Antibody Fv substitutions against ferrous iron transport protein A

A small protein that mixes greasy side chains with charged ones poses an awkward chemical problem: an antibody must cover nonpolar surface without stranding charges or hydrogen-bonding groups away from water. The target here was bacterial ferrous iron transport protein A. All structures and outcomes below came from computational prediction, and none was confirmed by experiment.

Target: MESVMKLSECRSGDIVLITEIDSHVSGTLRLRELGVLEGVDLKVIKSSNPMLLHVNESRIALDRELAAAISVNYMVSASGNQTC

Starting Fv: VH: EVQLLESGGGLEQPGGSLRLSCVVSGFSISGRRMNWVRQAPGKGLEWVAIIIIDDEEKYHADSVKGRFTISRDDSKNTLFLQMNNLRAEDTAVYYCTTVDSSYSGILLDFWGQGTLVTVSS VL: DIVMTQSPLSLPVSPGEPASISCRSTQSLLRKGNNLLDWYLQKPGQSPQLLIYLASKRASGVPDRFSGSGSGTYFTLKISRVEAEDFGVYYCVQNVEFPLTFGQGTKLEIK

The two are predicted to dock like this:
Amino acid sequence: MESVMKLSECRSGDIVLITEIDSHVSGTLRLRELGVLEGVDLKVIKSSNPMLLHVNESRIALDRELAAAISVNYMVSASGNQTC
Amino acid sequence: EVQLLESGGGLEQPGGSLRLSCVVSGFSISGRRMNWVRQAPGKGLEWVAIIIIDDEEKYHADSVKGRFTISRDDSKNTLFLQMNNLRAEDTAVYYCTTVDSSYSGILLDFWGQGTLVTVSS
Amino acid sequence: DIVMTQSPLSLPVSPGEPASISCRSTQSLLRKGNNLLDWYLQKPGQSPQLLIYLASKRASGVPDRFSGSGSGTYFTLKISRVEAEDFGVYYCVQNVEFPLTFGQGTKLEIK
């Protein structure tokens, strides 16, 4: 069973790869202008609403509704997520 | 055509220093994670370091922490590994590598040919 | 550190026959619905190449005779019919936490 993780489900400190952006959600064109694209890594700075993200050289505030339109994959936990 | 070309390897004495370079052509390294992975002669693969988003997101293997520093210069499309206080166990071929995570879940994987570092006492 | 253990370390196989390689981790590699495990092949005299990511997804250009499966702490790479270009050393690696750690390698060799 394959699970599609959304950016809105990520926590502070997570580093994730963007795999898909749902283009029918309002605001996705602006995301692409800011460098939020499929194939780009980003880091979740704060998992609040809005979420604060670090992507390329920029910090971007993104409401959670828009974050839910972004599928993510292939992530490495920052600082060695040791949860059991 | 994408190419990753490592250089800067050679023979060094314990306690010495080397600086490895990896020049990338055929695509931009900006925004992409870059790694160093090493392989001692006749042995398996060992991850050495990664730089992910920019110079603020760097991680090093415990065996090299405090001695090696990964860095990048995106204007030169080049990845570096500064290697200080070298030890015999650092003897290996050092590969630079990246993953181009372009699109629809398909990954493209790129590795250089490697550069040999020999540390002999 | 997460320790990755491969089995077998050497696997003699005749071309045309199936092969199966396992990889076990000391901690679960499952994070938020994804198994953070990759498989690599290093052919003789070459740099490693990615075969499988996220335990089961084939990298670009990898033939469908390669398949990955497993979850949590136990993973398997299968080759349905081994071909001449498949011989080499296979490695698994975990991407859950730093340091990233590889298995010891499995040498697939002609019987």

Numbering is sequential along each chain, not an antibody scheme. Each variant was built on and compared with the working design, the best so far. Initially that was the starting Fv, which had no reliably modelled binding position.

Variant 1. Light p.Gly33His (CDR-L1), p.Glu97Asn and p.Phe98Ile (both CDR-L3) yielded a predicted binder roughly equivalent to the start. Adding an imidazole while removing a charge and a phenyl ring left the placement uncertain, so the start was kept.

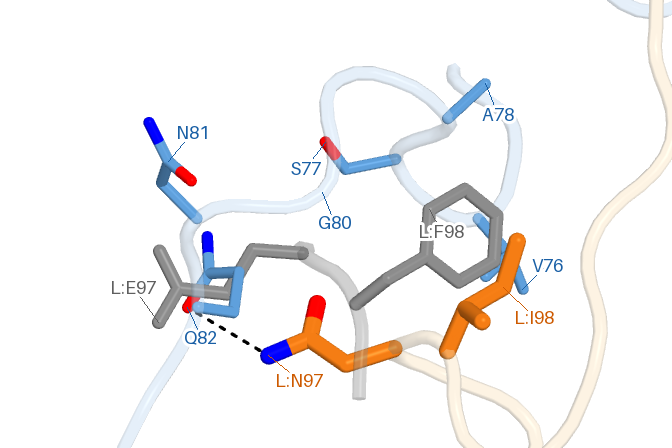
Light p.Phe98Ile and p.Glu97Asn with target Val76, Asn81 and Gln82; close-ups show old side chains gray, new ones orange and target residues blue. These views use one predicted model apiece and draw its polar contacts as dashes; the description keeps to bonds found in a majority of the models.

Variant 2. After heavy p.Tyr59Met (CDR-H2), heavy p.Ser101Glu (CDR-H3) and light p.Lys57Arg (CDR-L2), predicted affinity was lower. An aromatic ring went and an acid arrived, but there were no trustworthy contacts to explain the decline.

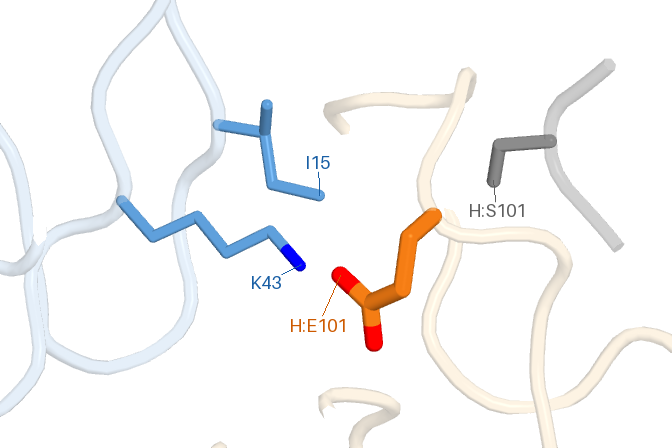
Heavy p.Ser101Glu with target Ile15 and Lys43, old binder superposed on the new pose.

Variant 3. Under heavy p.Ile52Arg (CDR-H2), heavy p.Leu107Ile (CDR-H3) and light p.Leu54Pro (CDR-L2), the modelled interface became weaker. Arginine put a charge in a nonpolar position and proline restricted the backbone; with docking unresolved, neither could be blamed.

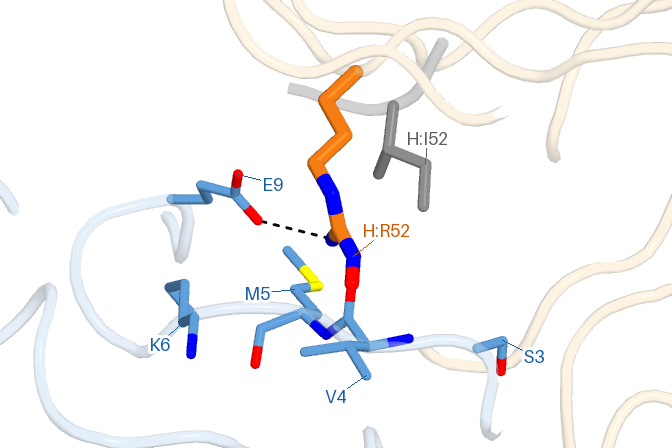
Heavy p.Ile52Arg with target Met5, Lys6 and Glu9, old binder superposed on the new pose.

Variant 4. Heavy p.Gly31Met (CDR-H1), heavy p.Glu57Asp (CDR-H2) and light p.Phe98Tyr made predicted binding weaker. They added bulk, shortened an acid and added a hydroxyl, respectively, without settling the Fv on a site.

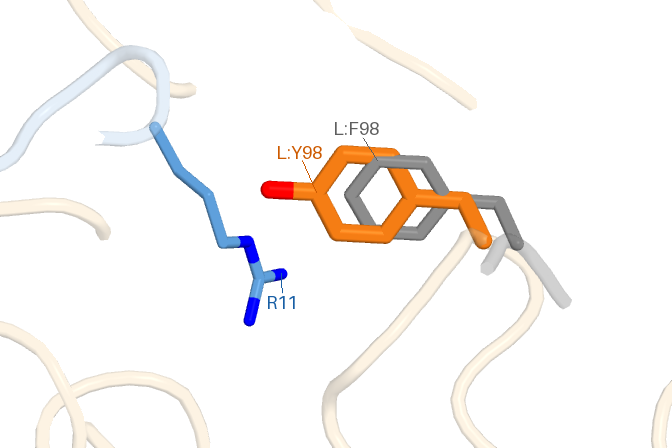
Light p.Phe98Tyr with target Arg11, old binder superposed on the new pose.

Variant 5. Heavy p.Ile53Phe (CDR-H2) and light p.Val96Phe (CDR-L3) yielded a looser predicted binder. Both replaced branched side chains with larger, flat rings, but neither found a dependable partner.

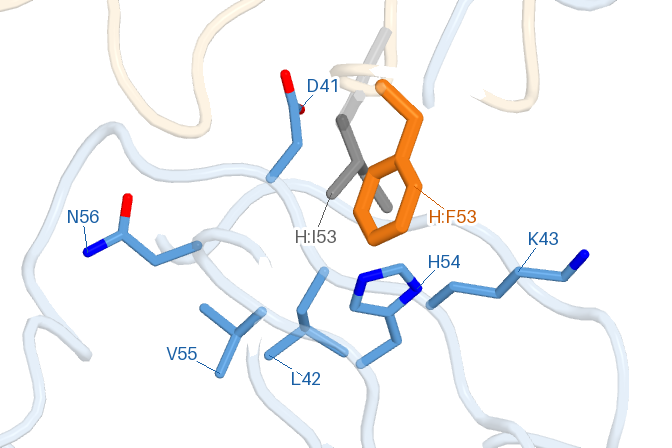
Heavy p.Ile53Phe with target Asp41, Leu42, Lys43 and His54.

Variant 6. After heavy p.Ser104Gly (CDR-H3) with light p.Val96Leu and p.Glu97Gln, computed affinity was lower. A more flexible CDR-H3 and a less acidic CDR-L3 gave no credible docking, leaving the cause unknown.

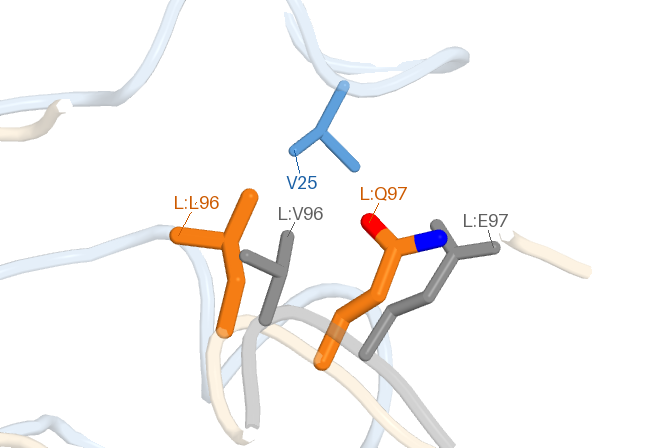
Light p.Glu97Gln and p.Val96Leu with target Val25, old binder superposed on the new pose.

Variant 7. Under heavy p.Ile52Pro, p.Glu57Asp and p.Ser101Gly, the predicted interface became weaker. Proline and glycine may have reshaped CDR-H2 and CDR-H3, though no reliable contacts supported this. The start remained the working design.

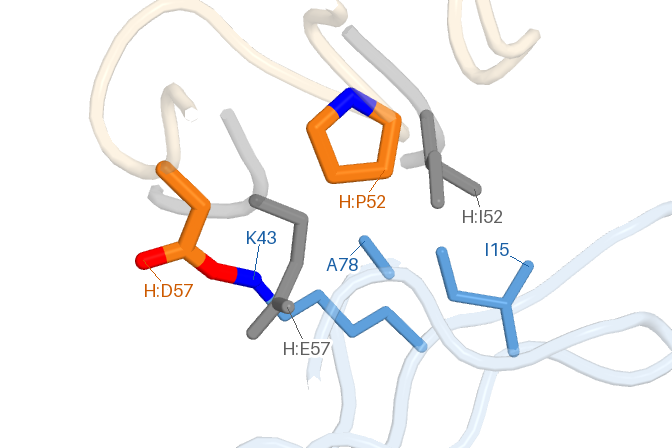
Heavy p.Ile52Pro and p.Glu57Asp with target Ile15, Lys43 and Ala78, old binder superposed on the new pose.

Variant 8. Heavy p.Ile53Phe and light p.Asn34Ser (CDR-L1) made predicted binding much stronger, and this became the working design. A defined complex now appeared. Heavy Phe53 lay against target Ile15, Asp41, Leu42, Lys43 and His54, a stretch of strand surface whose side-chain carbons plausibly suited a broad ring. The small hydroxyl side chain of light Ser34 hydrogen-bonded to target Asn73. Phe53 had not helped alongside light Phe96 in variant 5, and Ser34 was never tried alone, so the credit belonged to the pair.

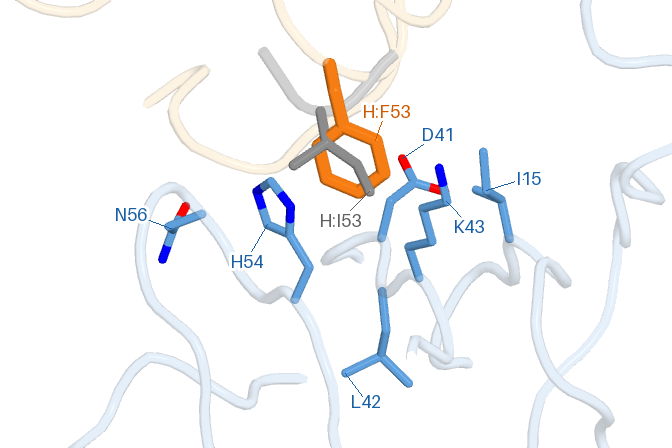
Heavy p.Ile53Phe with target Ile15, Asp41, Leu42, Lys43 and His54.

Variant 9. Heavy p.Tyr103Thr and p.Gly105Asn (both CDR-H3) with light p.Phe98Glu yielded a far looser predicted binder. Heavy Tyr103 had rested on target Arg32, heavy Gly105 had grazed target Thr19 and Glu20, and light Phe98 had covered target Val76. The placement became unreliable, perhaps because two rings were lost and a carboxylate is a poor partner for valine.

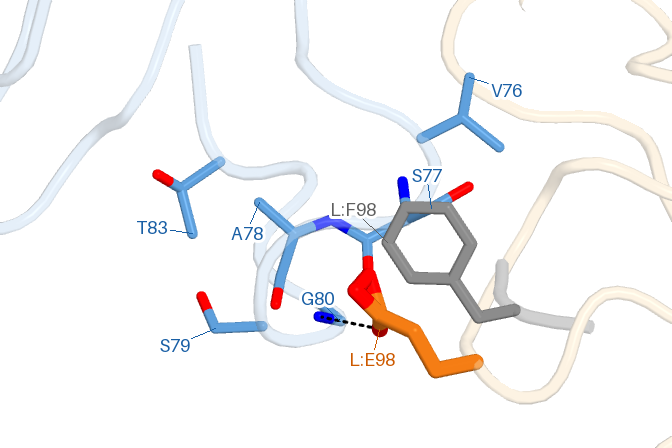
Light p.Phe98Glu with target Val76, Gly80 and Thr83.

Variant 10. After light p.Lys32Gly (CDR-L1) and p.Phe98Pro, predicted affinity was much lower. Light Lys32 had lain against target Met5 and Met75, and light Phe98 against target Val76. Both substitutions removed nonpolar surface and changed backbone freedom, so either might have caused the loss of a defined complex.

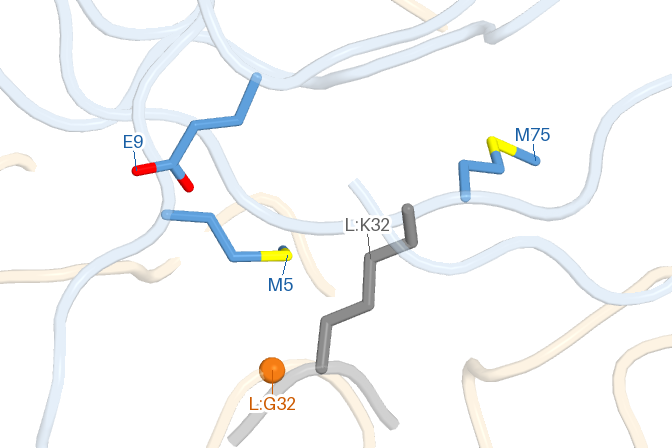
Light p.Lys32Gly with target Met5, Glu9 and Met75.

Variant 11. Under heavy p.Arg32Phe (CDR-H1) and light p.Gly33Asp, the modelled interface became much weaker. The Fv docked differently: heavy Arg32 had leaned on target Val40, whereas Phe32 only brushed target Lys43. Light Gly33 had skimmed target Glu2 and Ser3, while Asp33 found no consistent partner. Repulsion from target Glu2 may have contributed.

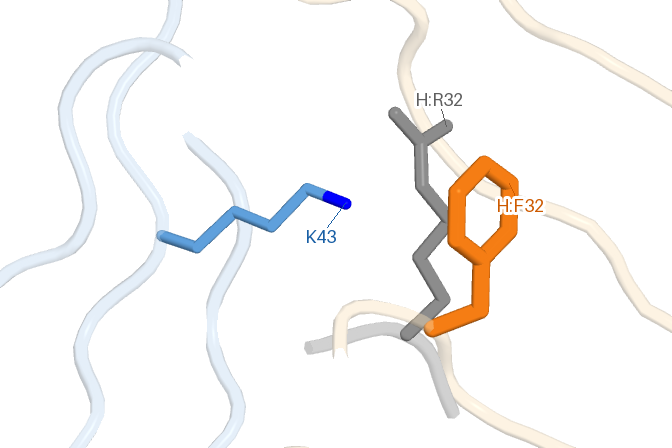
Heavy p.Arg32Phe with target Lys43, old binder superposed on the new pose.

Variant 12. Heavy p.Tyr59Ile and light p.Ser56Asp (CDR-L2) made computed binding far weaker, with no dependable docking. Heavy Tyr59 had lain on target Gly80, where a flat ring can approach the backbone closely and a branched chain might fit poorly. Light Ser56 had just reached target Glu2, so aspartate risked bringing two acids together.

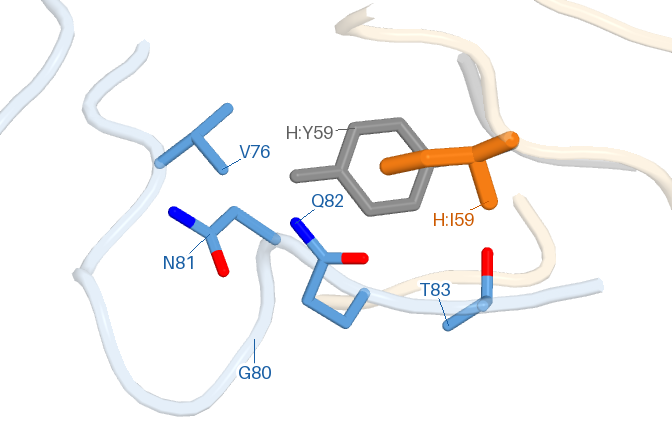
Heavy p.Tyr59Ile with target Val76, Gly80 and Asn81, variant superposed on the earlier pose.

Variant 13. Heavy p.Tyr103Leu and light p.Phe98Trp yielded a much looser predicted binder. The old rings had met target Arg32 and Val76, respectively, and neither replacement could be placed reliably. Leucine lacks an aromatic face for arginine and tryptophan may have been too large, but their effects were inseparable.

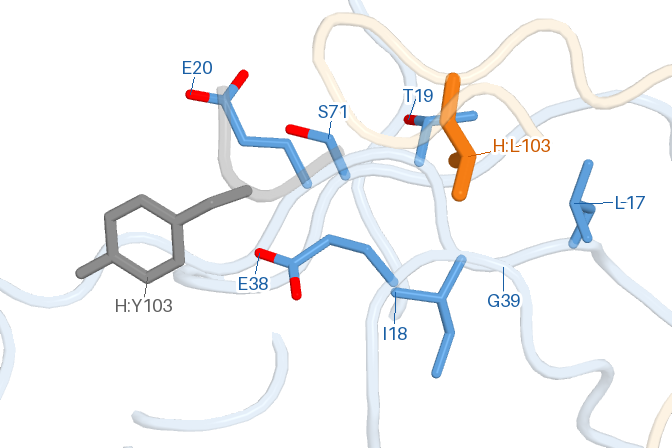
Heavy p.Tyr103Leu with target Thr19, Glu20 and Glu38, variant superposed on the earlier pose.

Variant 14. After heavy p.Gly31Ser and light p.Lys57His, expected affinity was far lower, and the Fv shifted. The heavy Gly31 backbone had hydrogen-bonded to the target Asp41 backbone and to target Asn56; Ser31 merely grazed both. Light Lys57 had formed a salt bridge with target Glu2, while the shorter, mostly neutral histidine held no lasting contact. Even a small side chain at heavy 31 may have obstructed the backbone pairing, though the lost bridge could also have mattered.

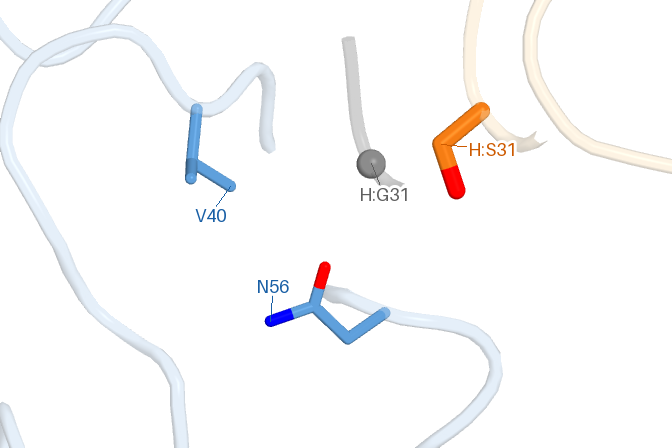
Heavy p.Gly31Ser with target Val40 and Asn56.

Variant 15. Under heavy p.Tyr59Trp, heavy p.Gly105Leu and light p.Gly33Arg, the predicted interface became far weaker. The originals had sat by target Gly80, Thr19/Glu20 and Glu2/Ser3, respectively. All three replacements were bulkier, so crowding might explain why the docking became uncertain.

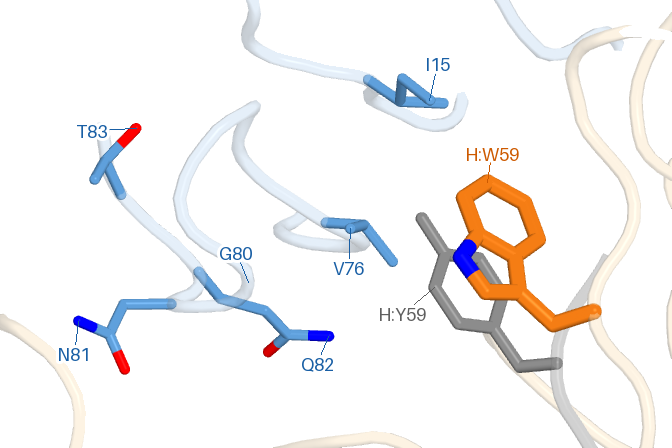
Heavy p.Tyr59Trp with target Val76, Gly80 and Asn81.

Variant 16. Heavy p.Arg33Thr (CDR-H1) and p.Val99Ala (CDR-H3) made predicted binding much weaker, leaving no credible complex. Heavy Arg33 had lain along target Asp41, gripped it through a salt bridge and a backbone hydrogen bond, and also hydrogen-bonded to the target Tyr74 backbone. Threonine has neither that charge nor that reach. Heavy Val99 had only brushed target Leu17 and Gly39, making the arginine the likelier, though unproven, cause.

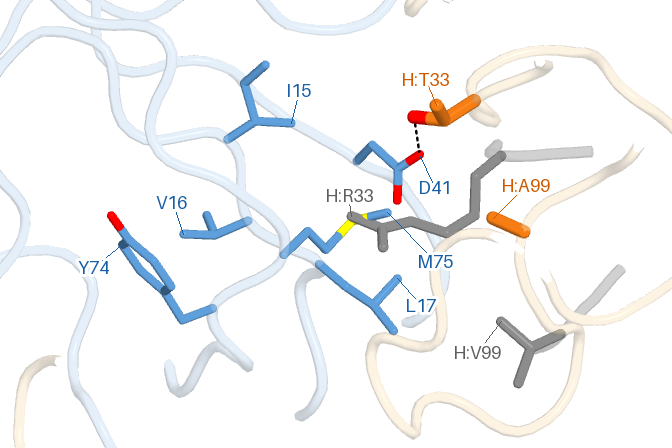
Heavy p.Arg33Thr and p.Val99Ala with target Leu17, Asp41 and Tyr74.

Variant 17. Heavy p.Asp100Gly (CDR-H3) with light p.Lys32Gly and p.Val96Phe yielded a tighter predicted binder, which became the working design. Heavy Asp100 had grazed target Glu38 and Gly39; glycine still brushed Glu38, perhaps with less repulsion. Light Gly32 gave up target Met5 and Met75 and just reached Ser3. Light Phe96 touched target Gln82 and Thr83 lightly, where valine had no regular partner.

Elsewhere, heavy Arg32 gained a hydrogen bond to the target Gly39 backbone, heavy Arg33 met target Leu17, and heavy Ser101 moved its hydrogen bond from the backbone of target Thr19 to that of Glu38. Heavy Tyr59 left target Gly80, and heavy Tyr103 left target Arg32. No substitution was isolated, but the tolerance of light Gly32 here cast suspicion on the proline in variant 10.

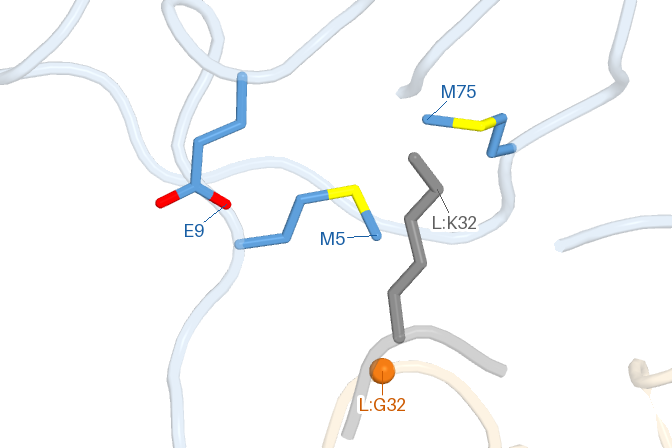
Light p.Lys32Gly with target Met5, Glu9 and Met75.

Variant 17 was the best overall, with a confidently modelled interface and far stronger predicted binding than the start. It carried heavy p.Ile53Phe and p.Asp100Gly, and light p.Lys32Gly, p.Asn34Ser and p.Val96Phe.

Final Fv: VH: EVQLLESGGGLEQPGGSLRLSCVVSGFSISGRRMNWVRQAPGKGLEWVAIIIFDDEEKYHADSVKGRFTISRDDSKNTLFLQMNNLRAEDTAVYYCTTVGSSYSGILLDFWGQGTLVTVSS VL: DIVMTQSPLSLPVSPGEPASISCRSTQSLLRGGSNLLDWYLQKPGQSPQLLIYLASKRASGVPDRFSGSGSGTYFTLKISRVEAEDFGVYYCVQNFEFPLTFGQGTKLEIK

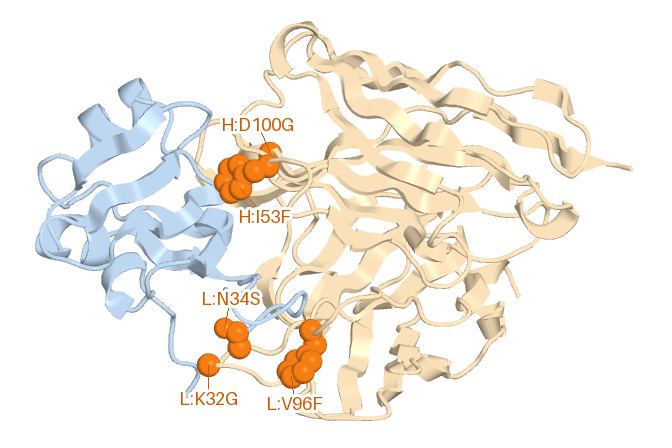
The final complex, target pale blue and binder pale orange, with side chains that differ from the start as orange spheres.

The predictions favored a heavy chain anchored around target Asp41: glycine at heavy 31 for backbone pairing, arginine at 32 to reach the target Gly39 backbone, and arginine at 33 for the salt bridge. Beside these, heavy Ile52 and Phe53 supplied nonpolar cover around target Ile15, and heavy Glu57 paired with target Lys43. Heavy Ser101 and Leu107 offered a hydroxyl and a hydrophobic chain around target Glu38.

On the light chain, they favored small polar Ser34 for target Asn73, with Leu36, Leu54 and hydrogen-bonding Asp38 around target Tyr74. Light Arg31 and Asn95 hydrogen-bonded to target Thr83. Single aromatic rings at light 98 and heavy 59 covered target Val76 and Asn81.

The predictions argued against enlarging heavy Gly31, shortening heavy Arg33, replacing those two rings, or placing acids near target Glu2 and Glu38; framework heavy Asp74 near target Glu57 remained a possible repulsion. Since every variant combined substitutions, these preferences were inferences rather than separately tested rules.